# Mutational analysis of a minibinder against a bacterial HNH domain-containing protein

The target was a bacterial HNH domain-containing protein. Its site consisted mostly of loops, which presented aromatic, polar and aliphatic side chains.

Target sequence: MARNHNTRSDGKRFDEATVEAVWKKGKPEPNFHYFRKDVCGASIGHHHYGDTSSTFGWEIDHKKPVAKGGTDDLSNLQPLQWENNWHKGDNWPNWDCRNKSQNLDIQHLTVSKEQ

Starting binder, 94 residues: SKIRRIVRLLIFLLIDLVEGITPDHLKDYLEILKKARKKLGKLSKKFAKYVSVLIKKLKEPKNAKKIKKIAKKAWKKTGDPEKAFEEVAKILDQ

Backbone model:
Amino acid sequence: MARNHNTRSDGKRFDEATVEAVWKKGKPEPNFHYFRKDVCGASIGHHHYGDTSSTFGWEIDHKKPVAKGGTDDLSNLQPLQWENNWHKGDNWPNWDCRNKSQNLDIQHLTVSKEQ
Amino acid sequence: SKIRRIVRLLIFLLIDLVEGITPDHLKDYLEILKKARKKLGKLSKKFAKYVSVLIKKLKEPKNAKKIKKIAKKAWKKTGDPEKAFEEVAKILDQ
Repeated sequence: MARNHNTRSDGKRFDEATVEAVWKKGKPEPNFHYFRKDVCGASIGHHHYGDTSSTFGWEIDHKKPVAKGGTDDLSNLQPLQWENNWHKGDNWPNWDCRNKSQNLDIQHLTVSKEQ
Repeated sequence: SKIRRIVRLLIFLLIDLVEGITPDHLKDYLEILKKARKKLGKLSKKFAKYVSVLIKKLKEPKNAKKIKKIAKKAWKKTGDPEKAFEEVAKILDQ
């Protein structure tokens, strides 16, 4: 039986201190204090923790899945955009990203990438 | 088109607003809108004016729920970023 996403190894919710610590492991978005990127490059929003109705929704991922012996230690936790998290499932150590960058840099959208 | 890509980003940002958004979280949305207005001003004065309407209304965090609702409805109705954004701005400018 598969575990619910975004839960501790015992199935309970992560506490706020852990959520904040995991959030800070995301790659910062330049000029956007409340947005970061997950390991796939997908943009995540601080206020969208657990929000699977938003493209910026994110969850706490066990890098090594609990099903394979992974723990709740912070070193084993990362923020993952929810589509990427659901696509990863219990795949480890190799897995593929489902959703990549939602570019928040307006300047990037208006300049040619071809140089 | 560059206008279409910018406006598409803005529509989805509005749809992703949350009720009870704090002023600190809202600052990131406002910064995106202000940068988009600057770029759109070079491309379309019409859409730059639409962004100005949004900035004015979104400075009040309590408007976030209303703006989200309008944006979701306009997107569902039109399926087109430019038409949806225009509708949102016109409704808010009443």

The binder's first helix lay against target Ser54, Thr55, Phe56, Ile106 and Leu109, and its second helix against target Phe32, Tyr34, Phe35 and His47. All structures and changes in binding were computed, and none was checked by experiment. Each step mutated the best binder so far, termed the reference.

## The helices at the aromatic surface

Step 1 combined L13T and D24I. Binder Leu13, in helix 1, had rested on target Phe56, and Asp24, in helix 2, on target Tyr34. Our model estimated that the pair diminished binding, and it was discarded. The variant could not be placed reliably. Threonine may have covered Phe56 poorly, but the effects of the mutations were not separated.

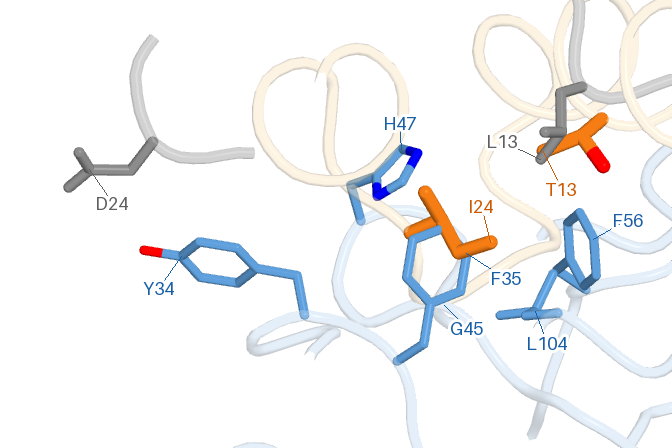
L13T and D24I overlaid on the earlier pose near target Tyr34 and Phe56, with old side chains in gray, new ones in orange and target residues in blue. Throughout, dashed lines are the polar contacts of just the one model drawn; the discussion ignores those that don't recur across predictions.

Step 2 introduced D28F and K35A into helix 2. Binder Asp28 had contacted target Phe32, Tyr34 and Phe35 and hydrogen-bonded to the backbone of His33 and Tyr34, while binder Lys35 grazed target Asn31 and Phe32. With these mutations, predicted affinity fell, and the reference stood. No dependable complex emerged. Phenylalanine's side chain cannot form those backbone bonds, a plausible cause, although K35A may have contributed.

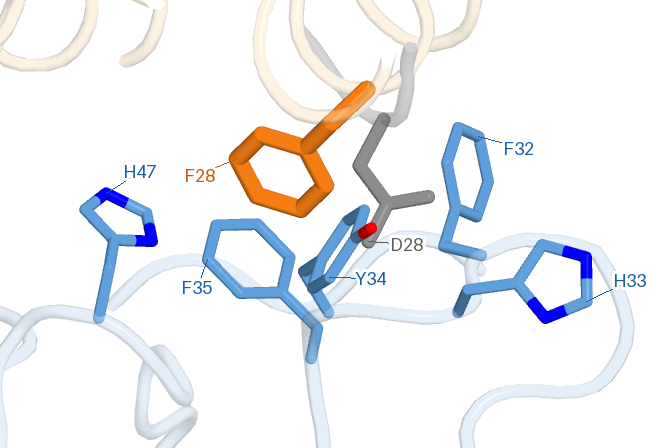
D28F beside target Phe32, His33, Tyr34 and Phe35.

Step 3 paired R5P with H25E. Binder Arg5, in helix 1, had no persistent contact; His25, in helix 2, lay against target Tyr34 and His47 and hydrogen-bonded to His46. The variant was predicted to bind more avidly and became the reference. Pro5 also lacked steady contact, while Glu25 kept the packing and moved its hydrogen bond to target His47. Binder Ile32 shifted from target Ile106 to Leu104, and binder Asp28 stopped packing against target Tyr34. A carboxylate can pair well with histidine, but neither mutation could be credited alone.

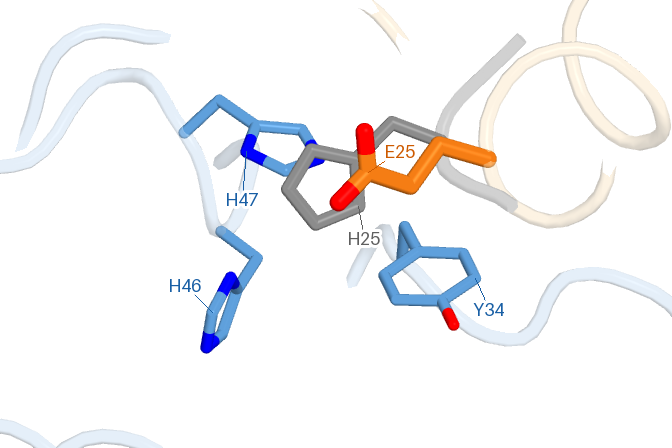
H25E with target Tyr34, His46 and His47.

## The end of helix 1 and the adjoining loop

Step 4 made V18Q in the binder's loop, where valine had touched target His47. Our model estimated that binding was essentially unchanged, so valine stayed. Gln18 contacted target His47 and His48 and hydrogen-bonded to His48 and Asp51. These bonds may only have repaid the cost of ordering and desolvating a flexible side chain.

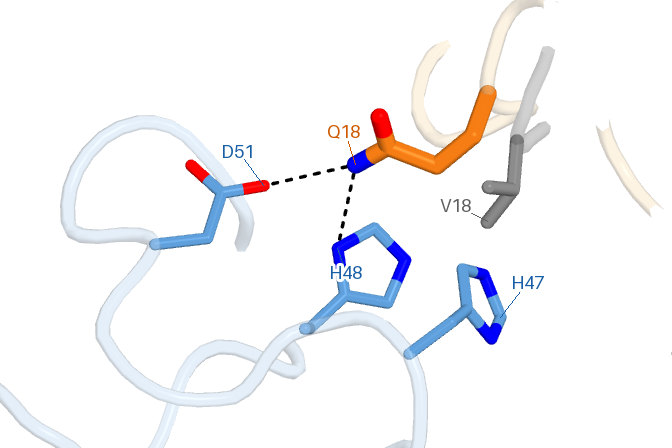
V18Q with target His47, His48 and Asp51.

Step 5 tested D16I in helix 1. Binder Asp16 had packed against target Ser54 and Phe56 and hydrogen-bonded to Ser54 and the Thr55 backbone, while its own backbone bonded to target His48. With isoleucine there, predicted affinity fell, and the mutation was dropped. The binding mode was uncertain. A branched hydrocarbon probably fitted poorly among these polar groups.

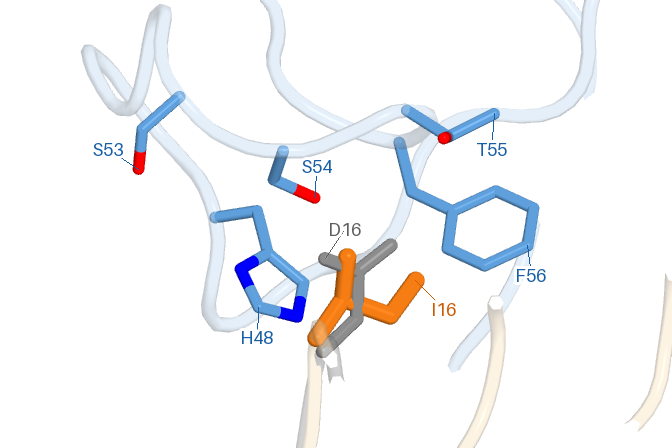
D16I overlaid on the earlier pose, near target His48, Ser54, Thr55 and Phe56.

## The target-facing sides of both helices

Step 6 introduced A36F in helix 2, where alanine had met target Ile106. The variant was expected to bind less avidly than the reference and was set aside. Its contacts could not be assigned with confidence, but the ring may have been too large for a space that accommodated a methyl group.

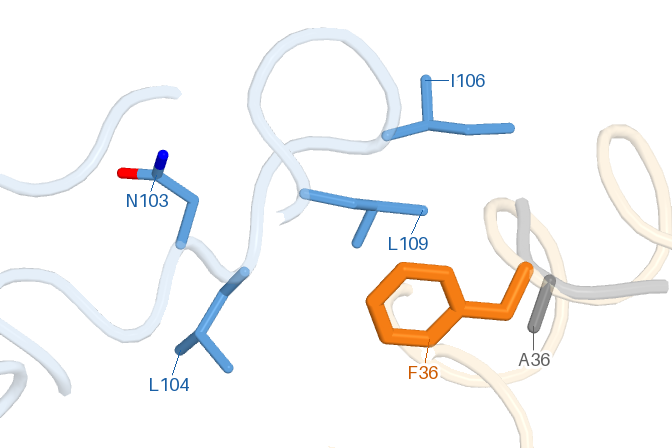
A36F near target Leu104, Ile106 and Leu109.

Step 7 combined E25S and K35I. Binder Glu25 had contacted target Tyr34 and His47, hydrogen-bonding to the latter, and binder Lys35 had brushed target Asn31, Phe32 and Ile106. Our model estimated that the pair weakened binding, and neither was kept. No reliable arrangement was found. Serine may have been too short to reach His47, or the loss of lysine may have mattered, as it might have in step 2.

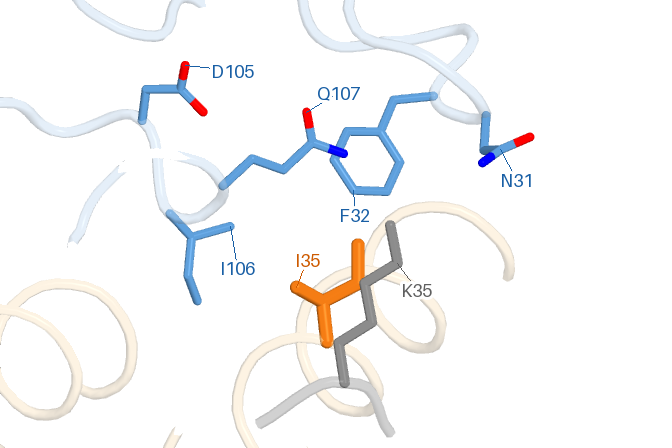
K35I near target Asn31, Phe32 and Ile106.

Step 8 made L13Y, replacing the binder leucine that lay on target Phe56. With tyrosine in place, computed affinity declined, so leucine remained. The model did not settle on a complex. A larger, rigid ring bearing a hydroxyl probably fitted this position less well than an aliphatic side chain.

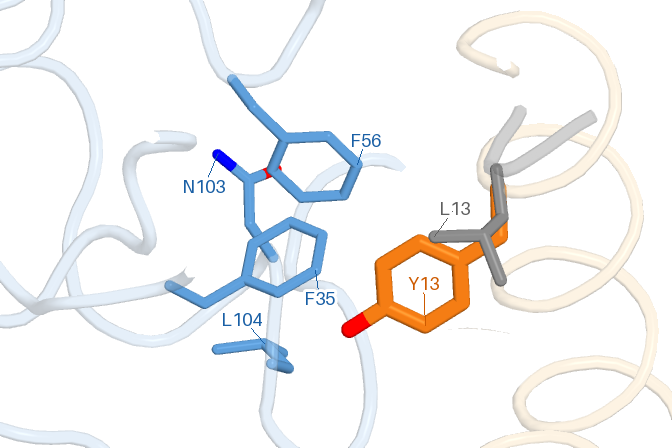
L13Y among target Phe35, Phe56 and Leu104.

Step 9 tested D16S, replacing the aspartate that engaged target His48, Ser54, Thr55 and Phe56. The variant was predicted to bind more avidly and became the reference. Ser16 retained its backbone bond to target His48 and its contact with Phe56, but not the bonds to Ser54 and Thr55. Binder Lys35 gained contact with target Phe32, and binder Val18 left target His47. The contacts did not readily explain the gain; a small neutral residue may have been cheaper to bury than a charge.

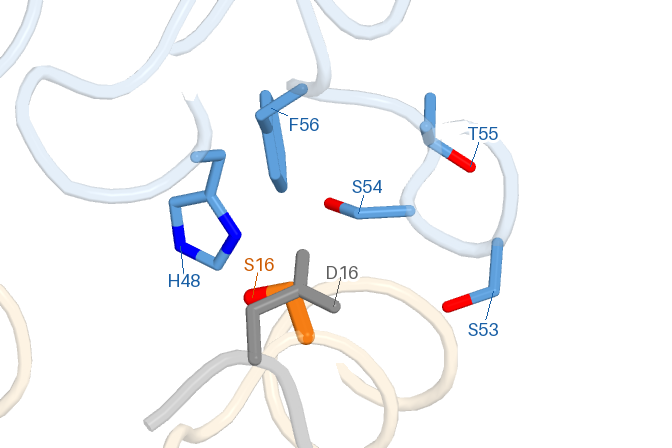
D16S with target His48, Ser54, Thr55 and Phe56.

## Helix 1 along the target's aliphatic and polar loops

Step 10 introduced I6G, where the binder's isoleucine had leaned on target Leu109. Our model estimated that it greatly diminished binding, and it was rejected. No trustworthy pose resulted. Glycine removes the hydrophobic side chain and tends to destabilize helices, and either effect could have been responsible.

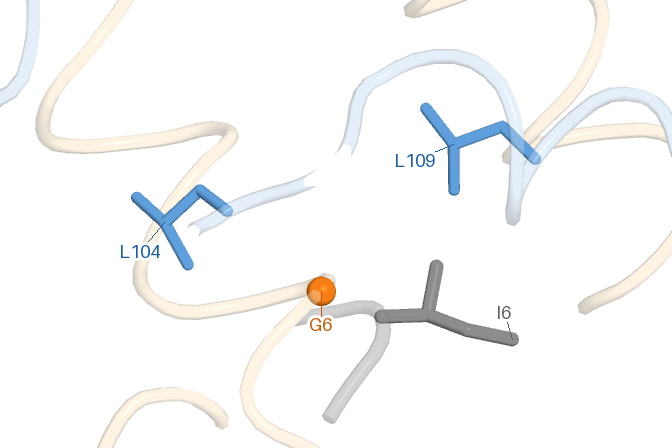
I6G overlaid on the earlier pose, beside target Leu104 and Leu109.

Step 11 made L9F at a binder leucine that contacted target Leu104 and Leu109. With phenylalanine there, predicted affinity held, and the reference was unchanged. Phe9 met target Phe56, Leu104 and Ile106, and binder Ile6 also reached target Ile106. One hydrophobic arrangement apparently replaced another of similar value.

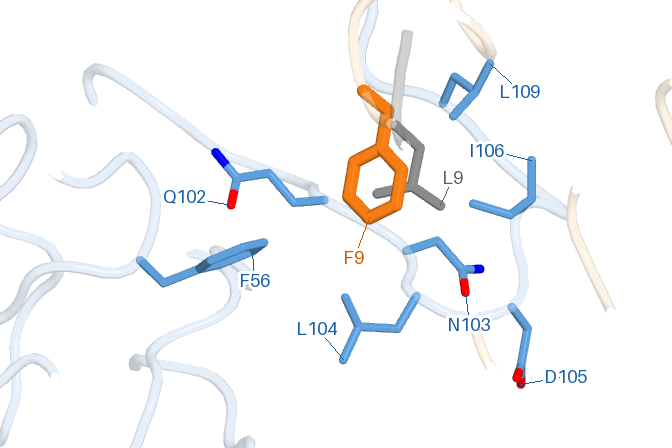
L9F among target Phe56, Leu104, Ile106 and Leu109.

Step 12 tested F12E. Binder Phe12 had made only glancing contact with target Thr55 and Phe56. The variant was expected to bind more avidly than the reference and replaced it. Glu12 lay against target Thr55 and hydrogen-bonded to Gln102, while binder Ser16 gained a bond to target Ser54. A polar side chain probably suited these neighbors better than a poorly buried ring.

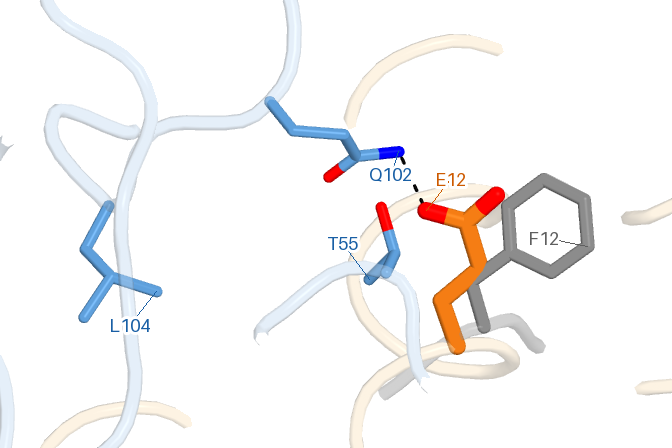
F12E with target Thr55, Gln102 and Leu104.

Step 13 introduced S16G. Binder Ser16 had touched target Phe56 and hydrogen-bonded to Ser54 and, through its backbone, to His48. Our model estimated that the mutation reduced binding, so serine was retained. Only the backbone bond survived, suggesting that serine's side chain contributed, although glycine may also have loosened the helix.

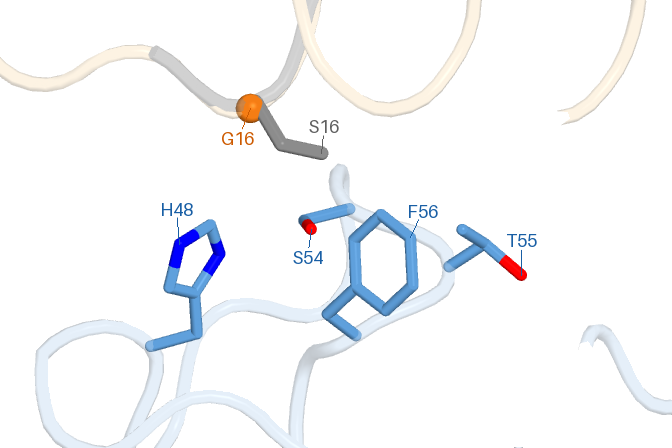
S16G with target His48, Ser54 and Phe56.

## Helix 2 and its aromatic neighbors

Step 14 made the reversion E25H, where glutamate had contacted target Tyr34 and hydrogen-bonded to His47. With histidine restored, computed affinity held, and Glu25 stayed. His25 made the same contacts, and binder Leu9 gained target Leu109. Either residue therefore seemed adequate. This hinted that R5P had mattered in step 3, although the surrounding sequence had since changed.

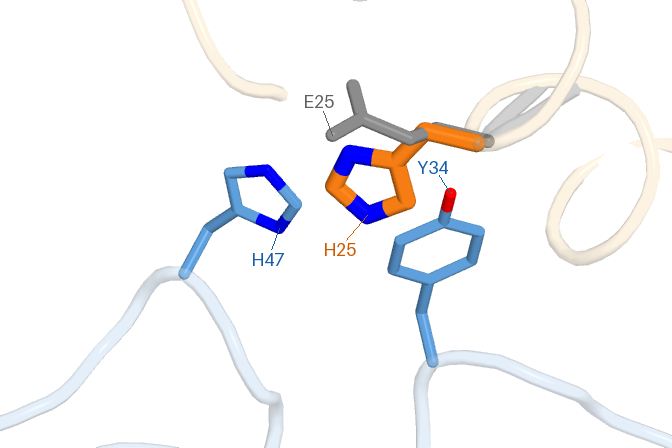
E25H beside target Tyr34 and His47.

Step 15 tested I32W at a binder isoleucine seated against target Phe32, Phe35 and Leu104. The variant was predicted to bind about as well as the reference and was not adopted. Trp32 contacted target Phe32, Leu104 and Ile106 and hydrogen-bonded to the Leu104 backbone. Binder Leu13 gained target Phe32 and Leu104, but binder Leu9 lost target Ile106. Binder Asp28 gained a bond to target His33 while losing Phe35 and the Tyr34 backbone. The gains and losses probably canceled.

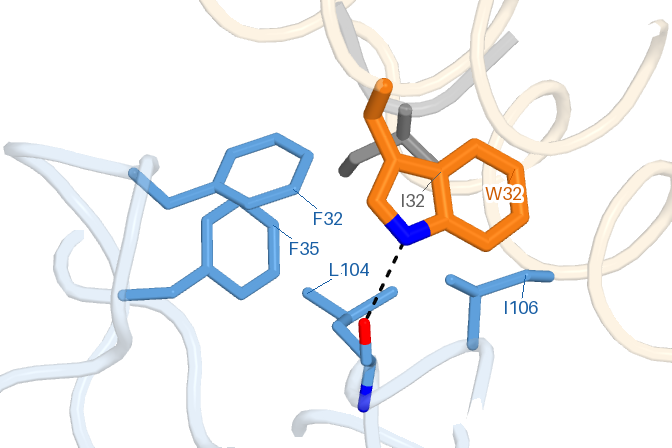
I32W among target Phe32, Phe35, Leu104 and Ile106.

## The hydrophobic center and its margins

Step 16 introduced L9E, where the binder's leucine had rested on target Leu104 and Ile106. Our model estimated that it sharply diminished binding, and it was discarded. Glu9 touched only target Leu109. Since phenylalanine had been tolerated, the likely cause was placing a charge against a nonpolar surface.

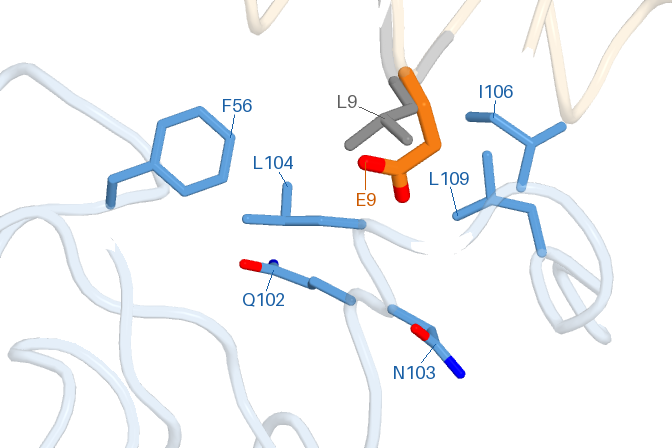
L9E near target Leu104, Ile106 and Leu109.

Step 17 combined E12R, L13K and D28E. Binder Glu12 had engaged target Thr55 and Gln102; Leu13 had touched target Phe56; and Asp28 had met target Phe32, Phe35 and the backbone of His33 and Tyr34. With these mutations, predicted affinity fell steeply, and the reference stood. The complex could not be modeled reliably. Charge reversal, a buried lysine and an overlong carboxylate side chain were all plausible causes, but none was isolated.

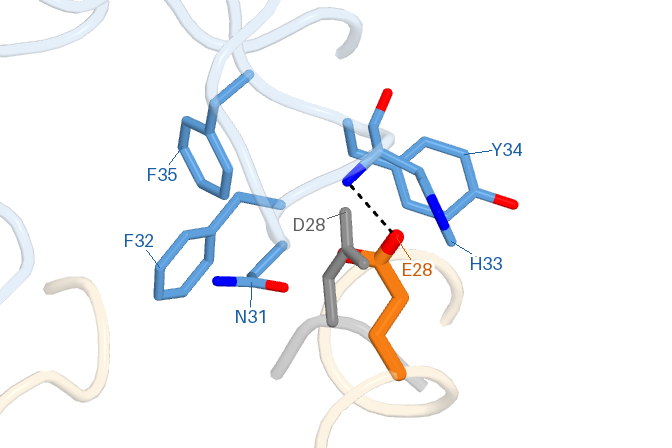
D28E beside target Phe32, His33, Tyr34 and Phe35.

Step 18 combined K2A, L13I and E31L. Binder Lys2, in the N-terminal loop, had touched target Val111; Leu13 had met target Phe56; and Glu31, in helix 2, had met target Phe32. The variant was predicted to bind more avidly and became the reference. Ala2 had no lasting contact, Ile13 kept target Phe56, and Leu31 covered target Asn31 and Phe32. Binder Leu9 gained target Leu109, while binder Lys35 lost target Phe32. Leucine may have suited that ring better than glutamate, but the gain belonged to the set.

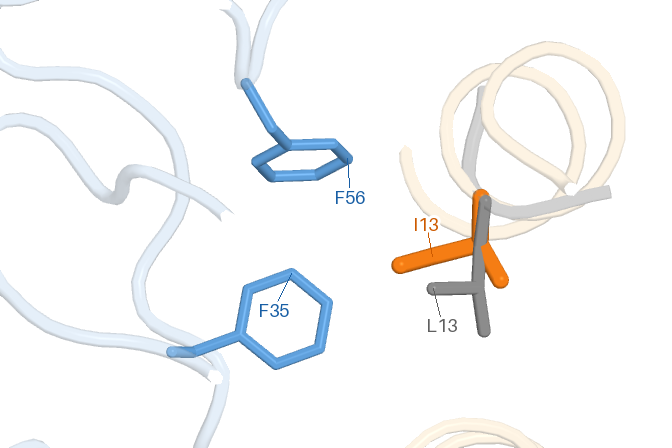
L13I with target Phe35 and Phe56.

## The final interface

The step 18 variant was the best overall and was predicted to bind far better than the start. It carried K2A, R5P, F12E, L13I, D16S, H25E and E31L.

Final binder: SAIRPIVRLLIEILISLVEGITPDELKDYLLILKKARKKLGKLSKKFAKYVSVLIKKLKEPKNAKKIKKIAKKAWKKTGDPEKAFEEVAKILDQ

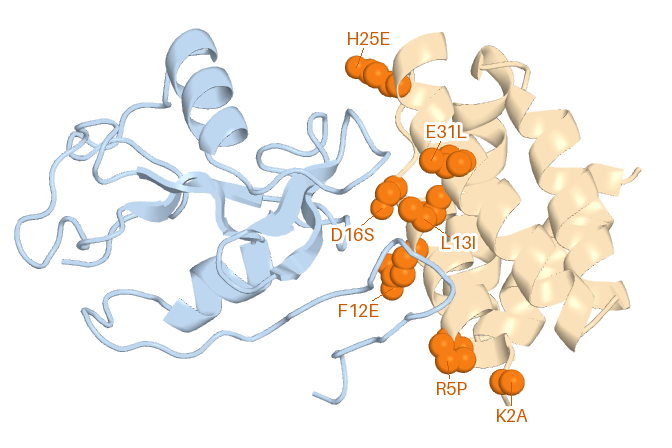
The final complex, with the target in pale blue, the binder in pale orange and side chains differing from the start as orange spheres.

In helix 1, the predictions favored hydrophobic residues facing target Leu104, Ile106 and Leu109: isoleucine at binder position 6, and leucine or phenylalanine at 9. They preferred leucine or isoleucine at 13 against target Phe56, glutamate at 12 beside target Thr55, and a small polar serine at 16 near target His48 and Ser54.

In helix 2, the favored designs held Asp28 against the backbone of target His33 and Tyr34, and Leu31 against target Phe32, although neither position was varied alone. Binder position 25 accepted glutamate or histidine beside target His47, and position 32 accepted isoleucine or tryptophan. The predictions disfavored charge at binder position 9, glycine at 6 or 16, isoleucine at 16, and aromatic bulk at 13 or 36. Added hydrogen bonds did not by themselves ensure higher predicted affinity.